The target is a glycosidase, possibly a single domain of it: MMDYVNGLWVNPRKVPNINSELNEDQPFITPEGNELWFTGQSRLGYPGPAIFRSLKTKDGWREPEEIVSNFAGEPVLDAQGNLYFVHHYVTKNMKIIEADIYVAYKK

The starting design is a minibinder of 79 residues: GISARVEGNTVIATSDDDEDEEIRLELLRSRSNRRRVPATSLVDANGVFRLIVVRYPADADDEDDVSPLPITLRNITAQ

A model of the two together, with the target as the first chain:
Amino acid sequence: MMDYVNGLWVNPRKVPNINSELNEDQPFITPEGNELWFTGQSRLGYPGPAIFRSLKTKDGWREPEEIVSNFAGEPVLDAQGNLYFVHHYVTKNMKIIEADIYVAYKK
Amino acid sequence: GISARVEGNTVIATSDDDEDEEIRLELLRSRSNRRRVPATSLVDANGVFRLIVVRYPADADDEDDVSPLPITLRNITAQ
């Protein structure tokens, strides 16, 4: 988890309940502090990294939900809640050919 | 259900229950200019819909050797 201090993101650290059994990486927390997005090992049986989201409730951070699968990571949201991420273009032989940038959003 | 279509570099998914709401997945940047963006919408075994997007190199002669793994995107709308 990274802190938002004076308009800057600083000092990533572990977030409770997120760090236990997942290999968490590349965390992003929304400016409201109520959503944590991160890269981890897929929990749904897909190959490669996946993007997870955990929602904060009054009882703490909920169990993460796998949102994007199949070699996806580096999640960031903008002020409108649009999700930007990297997807590695990977062949059936598990060869990584290139990295692409996507945005996913509701309209 | 969910239907999906492709417009240029964007996959657009629409729920049959809420035709005004679209989920869009747009390719912003690729180092390669070779791509095709076929799309399929599916409901996985857990009852959560997934938008599956597959790209192929434009000049691939043998799809078995170069067929890409799809992007799988769950509904990004949360509570």

All structures and outcomes here are computed predictions, and none has been tested by experiment.

The first variant changes Arg24 to Phe and Glu26 to Leu in the binder's third strand. Their backbones hydrogen-bond to target Tyr105 and Val103, respectively, and Arg24 also lies against the like-charged target Lys107. The pair is predicted to be very harmful, and no reliable complex emerges. Losing two polar side chains may cost more than relieving the charge repulsion gains. The starting design remains the running best.

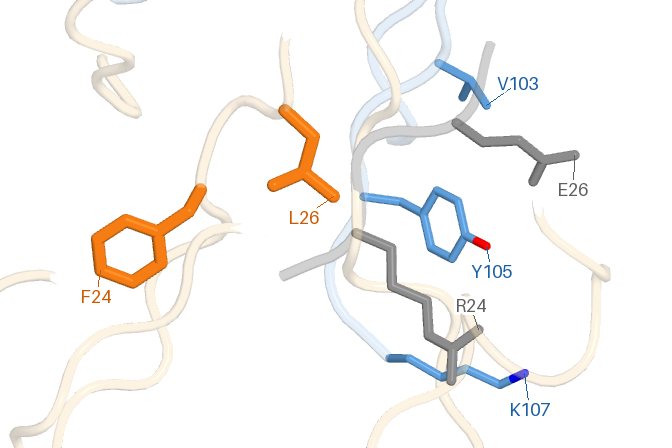
Arg24 to Phe and Glu26 to Leu are overlaid on the earlier pose, with old side chains gray, new ones orange and target Val103, Tyr105 and Lys107 blue. Dashes in these pictures mark polar contacts in a single prediction; only those that persist from model to model count as bonds in the text.

In the binder's loops, Glu21 to Asn replaces a salt-bridge partner of target Lys106, while Ile76 to Val shortens a side chain resting on target Ala104. Together they are predicted to be harmful. Neither new residue keeps a steady contact, probably because Asn lacks the charge and Val the reach.

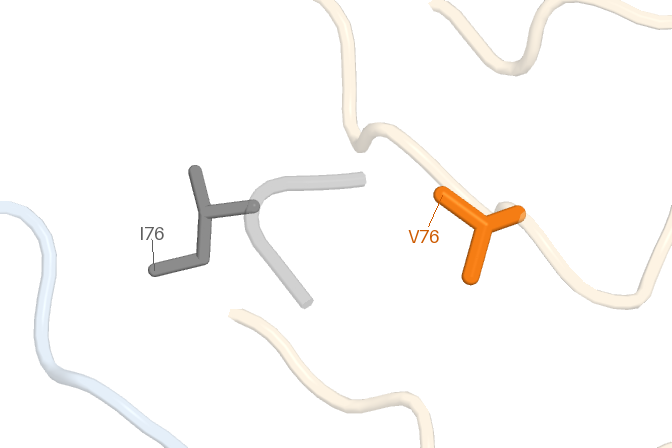
Ile76 to Val is shown with the old binder overlaid on the new pose and no target residue near enough to draw.

Glu22 to Ala and Leu28 to Gln both fall in the third strand. Glu22 pairs its backbone with target Lys107, and Leu28 pairs with target Ile101 while nestling against it, Tyr84, Tyr102 and Val103. This variant is predicted to be severely harmful. The binder cannot be placed with confidence, and a polar amide on that largely nonpolar patch is one plausible cause.

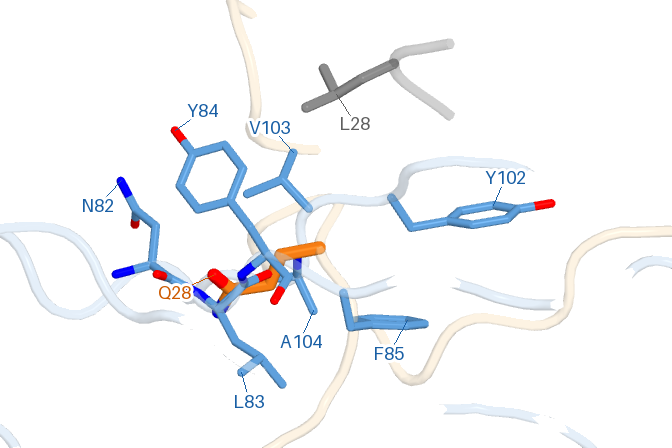
Leu28 to Gln is overlaid on the earlier pose beside target Asn82 through Phe85 and Tyr102 through Ala104.

The next variant combines Leu25 to Val with Arg50 to Val. Leu25 sits against target Phe85, Tyr102 and Ala104, while Arg50, in the binder's fifth strand, lies on target Leu44 and Tyr46 and hydrogen-bonds to Tyr46 and Ser69. The predicted effect is harmful. The binder shifts, Val25 falls short of target Phe85, and Val50 has no lasting contact, suggesting that Val is too short at one or both sites.

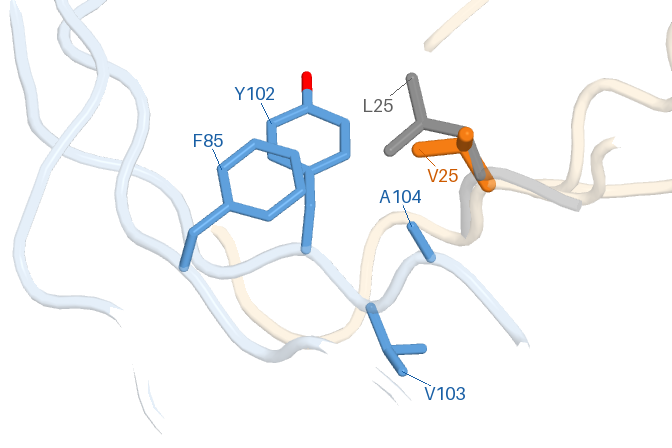
Leu25 to Val appears with target Phe85, Tyr102, Val103 and Ala104.

Glu21 to Trp and Pro57 to Tyr put aromatic rings in two binder loops, where Glu21 forms its salt bridge with target Lys106 and Pro57 leans on target Tyr89. The changes are predicted to be very harmful, leaving no dependable binding mode. Added bulk, lost charge or the loss of proline's rigidity could each contribute.

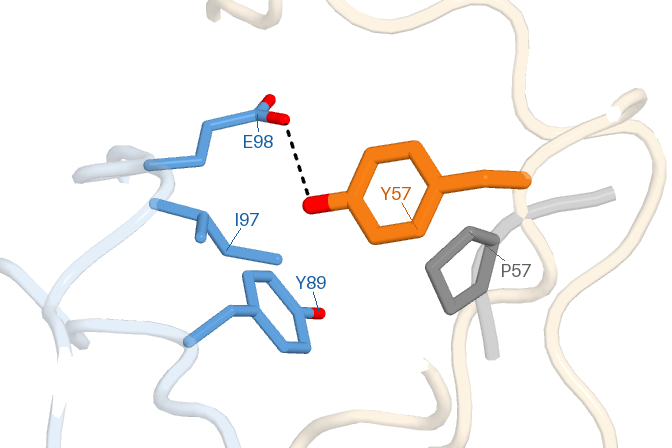
Pro57 to Tyr appears with target Tyr89, Ile97 and Glu98.

Ser32 to Thr alters a loop residue whose backbone hydrogen-bonds to target Glu98, and Arg74 to Gln alters one with no steady target partner. This pair is predicted to be harmless, with no real gain, and is not carried forward. Thr32 keeps the backbone bond and adds packing and another hydrogen bond to target Glu98. These extra contacts do not explain the unchanged result.

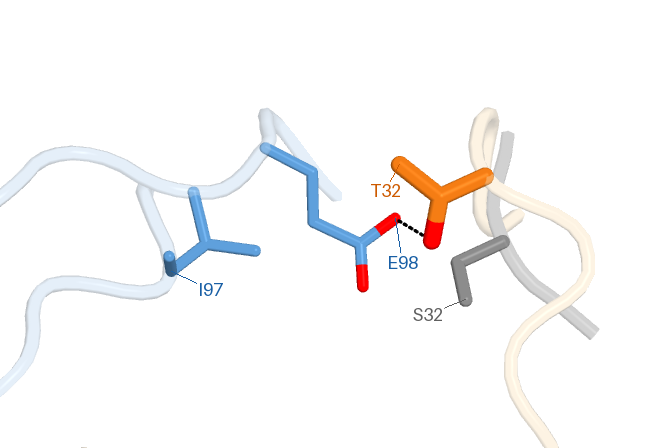
Ser32 to Thr is drawn beside target Ile97 and Glu98.

Glu22 to Ser comes with Thr72 to Arg. Glu22 shares a backbone hydrogen bond with target Lys107, whereas Thr72, in the binder's sixth strand, only grazes target Ile67. The combination is predicted to be harmful. Arg72 packs and hydrogen-bonds with target Tyr46 and Ser69, but Ser22 loses the backbone pairing, and binder Glu21 and Arg24 stop packing against target Lys106 and Lys107. Loosening this end of the third strand may outweigh the gains.

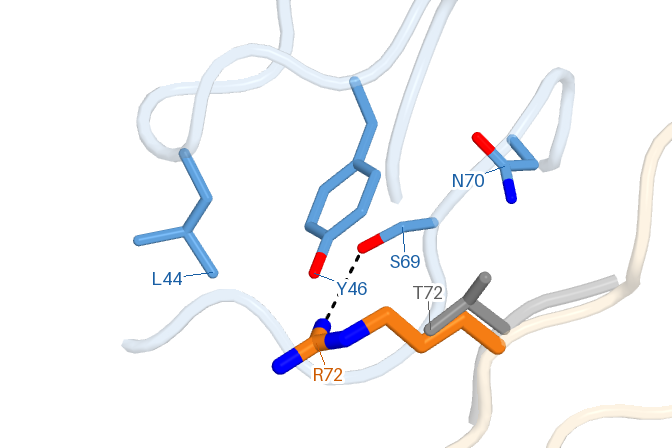
Thr72 to Arg is drawn with target Leu44, Tyr46, Ser69 and Asn70.

Glu26 to Leu and Leu27 to Ile change strand neighbours, the first paired with target Val103 and the second lying across target Asp100 and Tyr102. They are predicted to be strongly harmful, with no credible complex. Leu26 has now featured in two large setbacks, which casts suspicion on it, although the branching of Ile27 may also fit poorly.

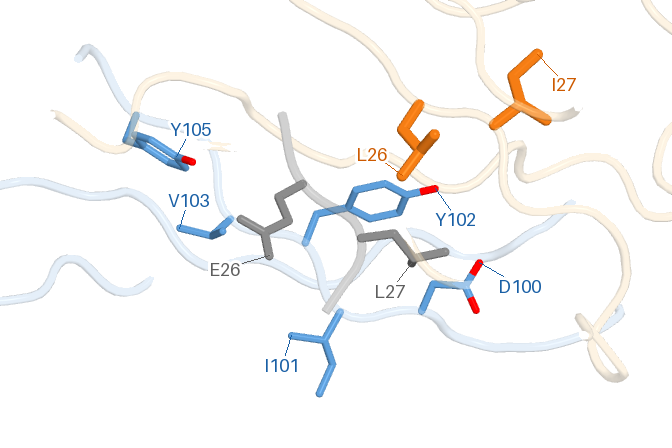
Glu26 to Leu and Leu27 to Ile are overlaid on the earlier pose near target Asp100 through Val103 and Tyr105.

Another variant joins Arg55 to Asn with Ile71 to His. From a binder loop, Arg55 rests on target Tyr89 and forms salt bridges with target Glu98 and Asp100, while Ile71, in the sixth strand, touches target Val68. The result is predicted to be very harmful, and the binder's placement becomes uncertain. Removing a positive charge from an acidic patch and making a nonpolar contact more polar are both plausible costs.

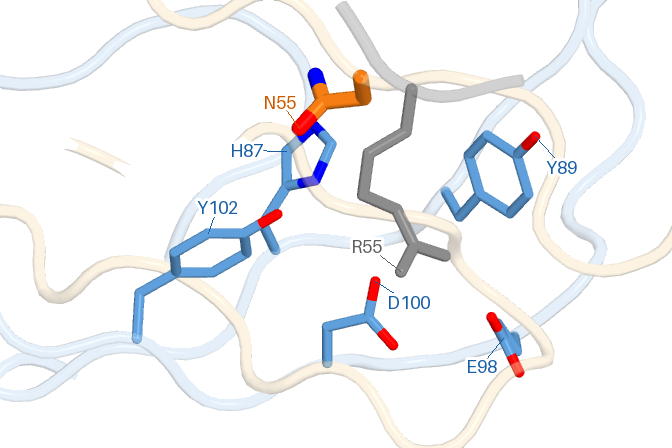
Arg55 to Asn is overlaid on the earlier pose among target His87, Tyr89, Glu98, Asp100 and Tyr102.

Glu26 to Met and Leu28 to Met revisit the strand positions paired with target Val103 and Ile101. The two are predicted to be harmful. Both methionines preserve the old contacts, and binder Leu73 and Arg74 gain packing on target Val68 and Leu44, so the contacts leave this outcome unexplained.

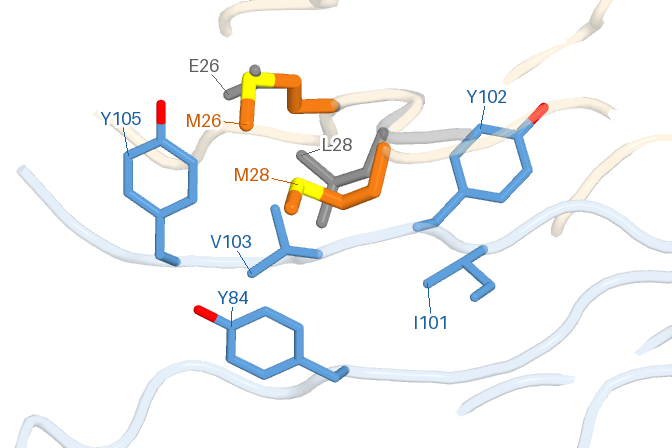
Glu26 to Met and Leu28 to Met appear with target Tyr84, Ile101, Tyr102, Val103 and Tyr105.

Glu26 to Gln removes the charge from the residue lying on target Val103, and Val66 to Asn changes a loop residue without a stable target contact. The prediction is that they are highly harmful. No trustworthy complex remains to inspect, but the charge at position 26 may matter, or Val66 may support the binder's own fold.

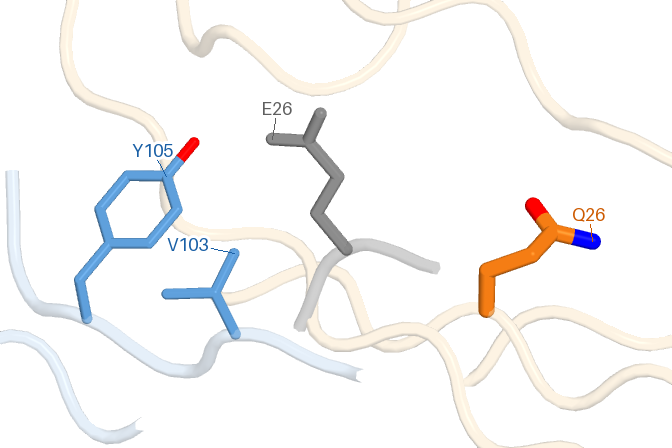
Glu26 to Gln is overlaid on the earlier pose beside target Val103 and Tyr105.

Leu69 to Ser and Thr77 to Asp both lie in binder loops. Leu69 only brushes target His87, and Thr77 touches and hydrogen-bonds to target Lys106. This variant is predicted to be helpful and becomes the running best. Ser69 lies against target Tyr89 and hydrogen-bonds to the backbone of target Val90. Asp77 forms a salt bridge with target Lys106 and bonds to the backbone of target Lys107, which loses its pairing with binder Glu22 but gains a bond from binder Asp20. A small hydroxyl group and a complementary charge probably suit these sites, though their contributions cannot be separated.

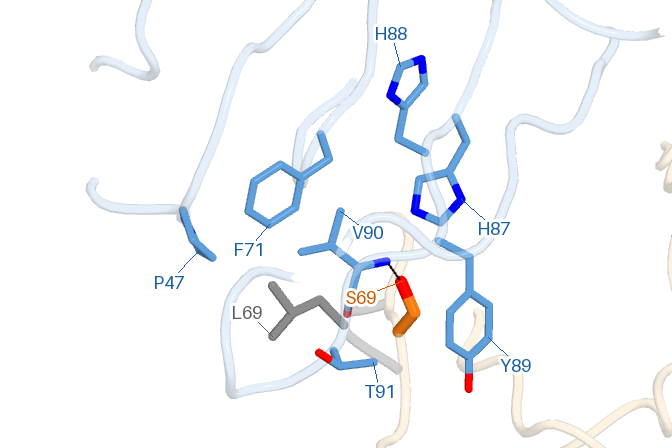
Leu69 to Ser is shown with target Pro47, Phe71 and His87 through Thr91.

On this background, Leu27 to Tyr and Ile71 to Phe enlarge two strand residues. Leu27 contacts target Asp100 and Tyr102, and Ile71 now sits against target Phe85, His87 and Tyr102. The pair is predicted to be very harmful, yielding no convincing arrangement. Both positions meet target Tyr102, so the added rings may crowd an already filled space.

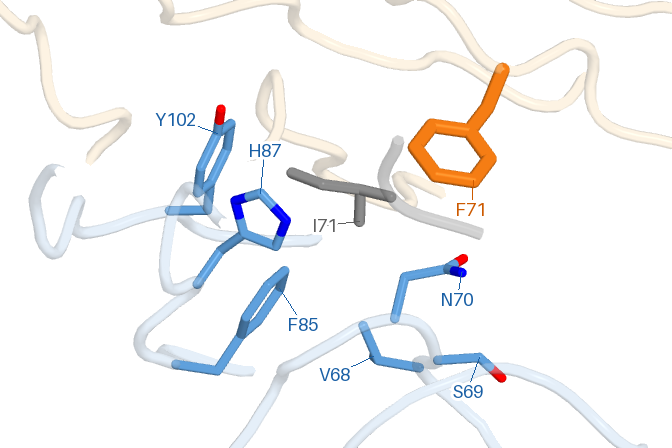
Ile71 to Phe is overlaid on the earlier pose among target Val68, Ser69, Asn70, Phe85, His87 and Tyr102.

Leu28 to Val trims the side chain on target Tyr84 and Ile101 through Val103, while Pro68 to Gly replaces a loop residue that skims target Tyr89 and Val90. These changes are predicted to be helpful, and both are carried forward. Val28 gives up target Tyr84 but retains its other contacts. The Gly68 backbone hydrogen-bonds to target Tyr89 in place of binder Ser67, and Ser69 trades packing on that tyrosine for contacts with target Phe71 and the His88 backbone. Valine's preference for strands and glycine's freedom to reshape a loop are both possible reasons.

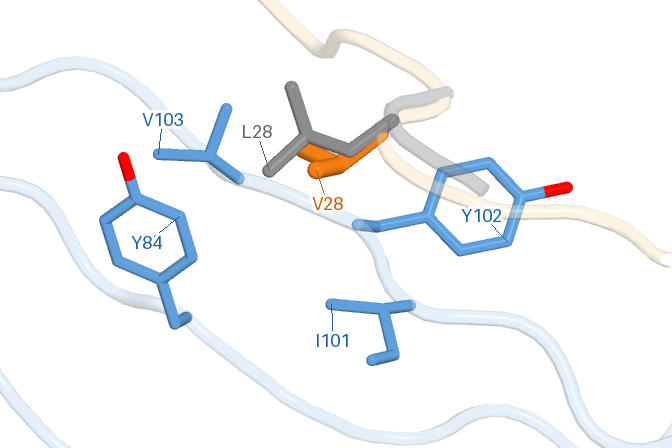
Leu28 to Val is shown with target Tyr84, Ile101, Tyr102 and Val103.

Leu42 to Phe, in the fourth strand, accompanies Gln79 to Asp at the binder's C terminus. Leu42 scarcely reaches target Tyr46, and Gln79 has only glancing contact with target Leu55, Arg62 and Glu65. The predicted effect is helpful, making this the running best. Neither new residue engages the target firmly. Elsewhere, binder Arg34 gains salt bridges to target Glu98 and Asp100 as binder Arg55 loses its bridge to the latter, so any benefit seems indirect.

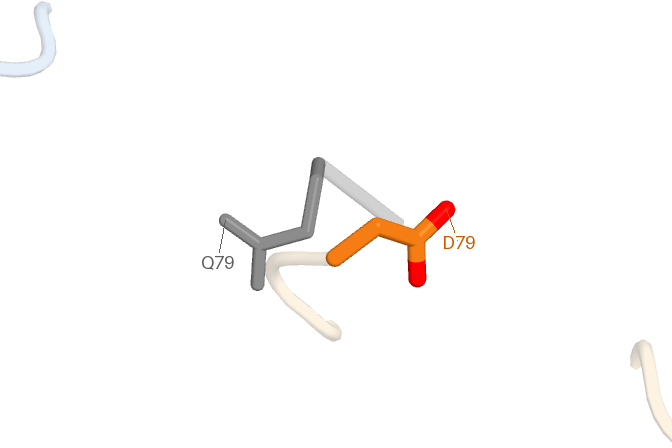
Gln79 to Asp is shown with the old binder overlaid on the new pose and no target residue within drawing range.

Ser67 to Ala is next paired with Thr72 to Arg. Loop residue Ser67 lightly touches target Thr91 and Lys92, while Thr72 now lies on target Tyr46, pairs with the backbone of target Ser69 and hydrogen-bonds to target Asn70. The variant is predicted to be very harmful. Arg72 keeps the pairing and bonds to target Tyr46, but the Asn70 bonds disappear, as do the salt bridges of binder Arg34. Ala67 stays peripheral. A compact threonine may fit here better, though neither Arg72 variant isolates that change.

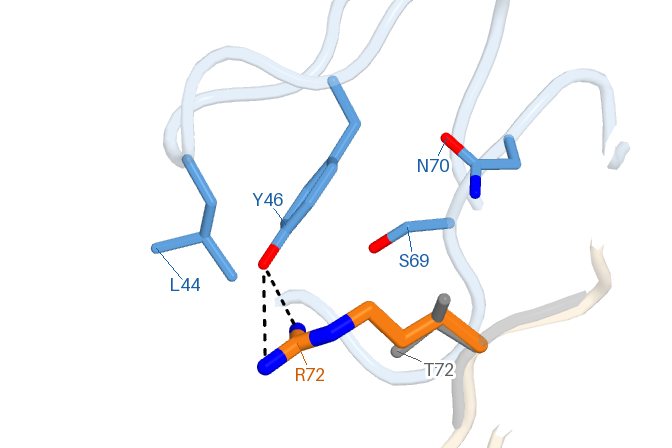
Thr72 to Arg appears beside target Leu44, Tyr46, Ser69 and Asn70.

Ser30 to Ala and Arg31 to Ser alter the binder loop facing target Glu98 and Asp100. Ser30 hydrogen-bonds to both acids, which Arg31 hardly touches. Together the changes are predicted to be harmful. Both new residues make only marginal contact, and binder Arg34 loses its salt bridges, although binder Arg35 picks up one to target Glu98. Removing a hydroxyl and a positive charge probably makes the loop less complementary to the acids.

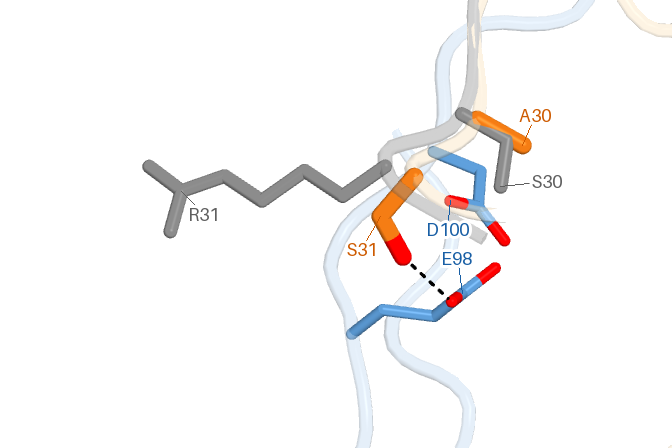
Ser30 to Ala and Arg31 to Ser are drawn with target Glu98 and Asp100.

Glu26 to Asp shortens a residue that now lies on target Val103 and Tyr105 and hydrogen-bonds to the latter, while Arg55 to Ile replaces one resting on target Tyr102. This is predicted to be severely harmful, with no well-defined complex. Charge alone may be insufficient at position 26, or losing Arg55 may be responsible.

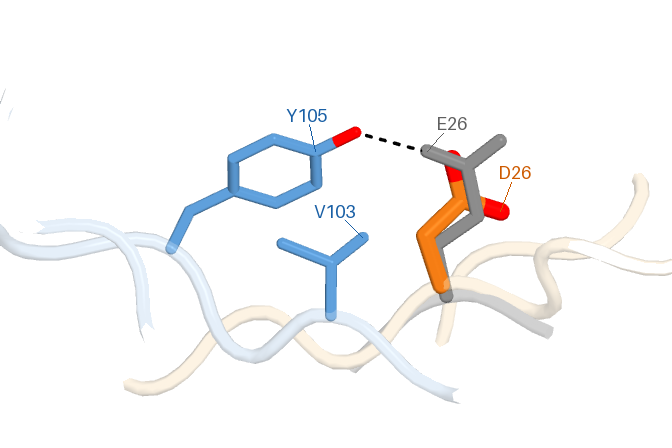
Glu26 to Asp is drawn with target Val103 and Tyr105.

The overall best design carries Leu28 to Val, Leu42 to Phe, Pro68 to Gly, Leu69 to Ser, Thr77 to Asp and Gln79 to Asp. It is predicted to be far better than the start, with a confidently modelled interface.

Its sequence is: GISARVEGNTVIATSDDDEDEEIRLELVRSRSNRRRVPATSFVDANGVFRLIVVRYPADADDEDDVSGSPITLRNIDAD

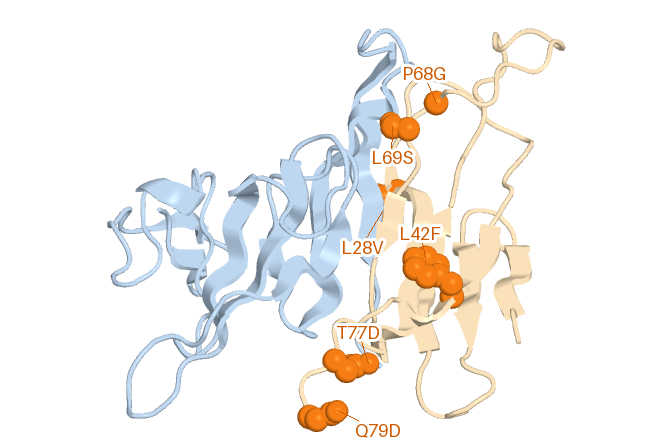
The whole final complex shows the target in pale blue and the binder in pale orange, with side chains that differ from the start as orange spheres.

For this target, the predictions favor a binder strand, residues 24 to 29, whose backbone pairs with target Ile101, Val103 and Tyr105. Aliphatic side chains of moderate size supply the packing: Leu25, Leu27, Val28 and, from the sixth strand, Ile71 all meet target Tyr102. Binder Thr72 and Arg74 add backbone pairing with target Ser69 and Ile67, and binder Ile76 settles among target Trp37, Leu83 and Ala104.

Around this core, the predictions favor matched polar groups. Binder Ser30, Ser32 and Arg34 offer hydroxyls and positive charge to the acidic patch of target Glu98 and Asp100, and binder Asp77 complements target Lys106. Small residues at binder positions 68 and 69 hydrogen-bond along target His87 through Val90.

Because every change came with a partner, the cautions about single positions are inferences. The most consistent is to keep binder Glu26, since every variant replacing it is predicted to be harmful. The predictions also disfavor variants that put aromatic rings at binder positions 27 and 71, Gln at 28 or Arg at 72, as well as those that shorten Leu25 or Ile76 or give up Glu21, Ser30 or Arg55.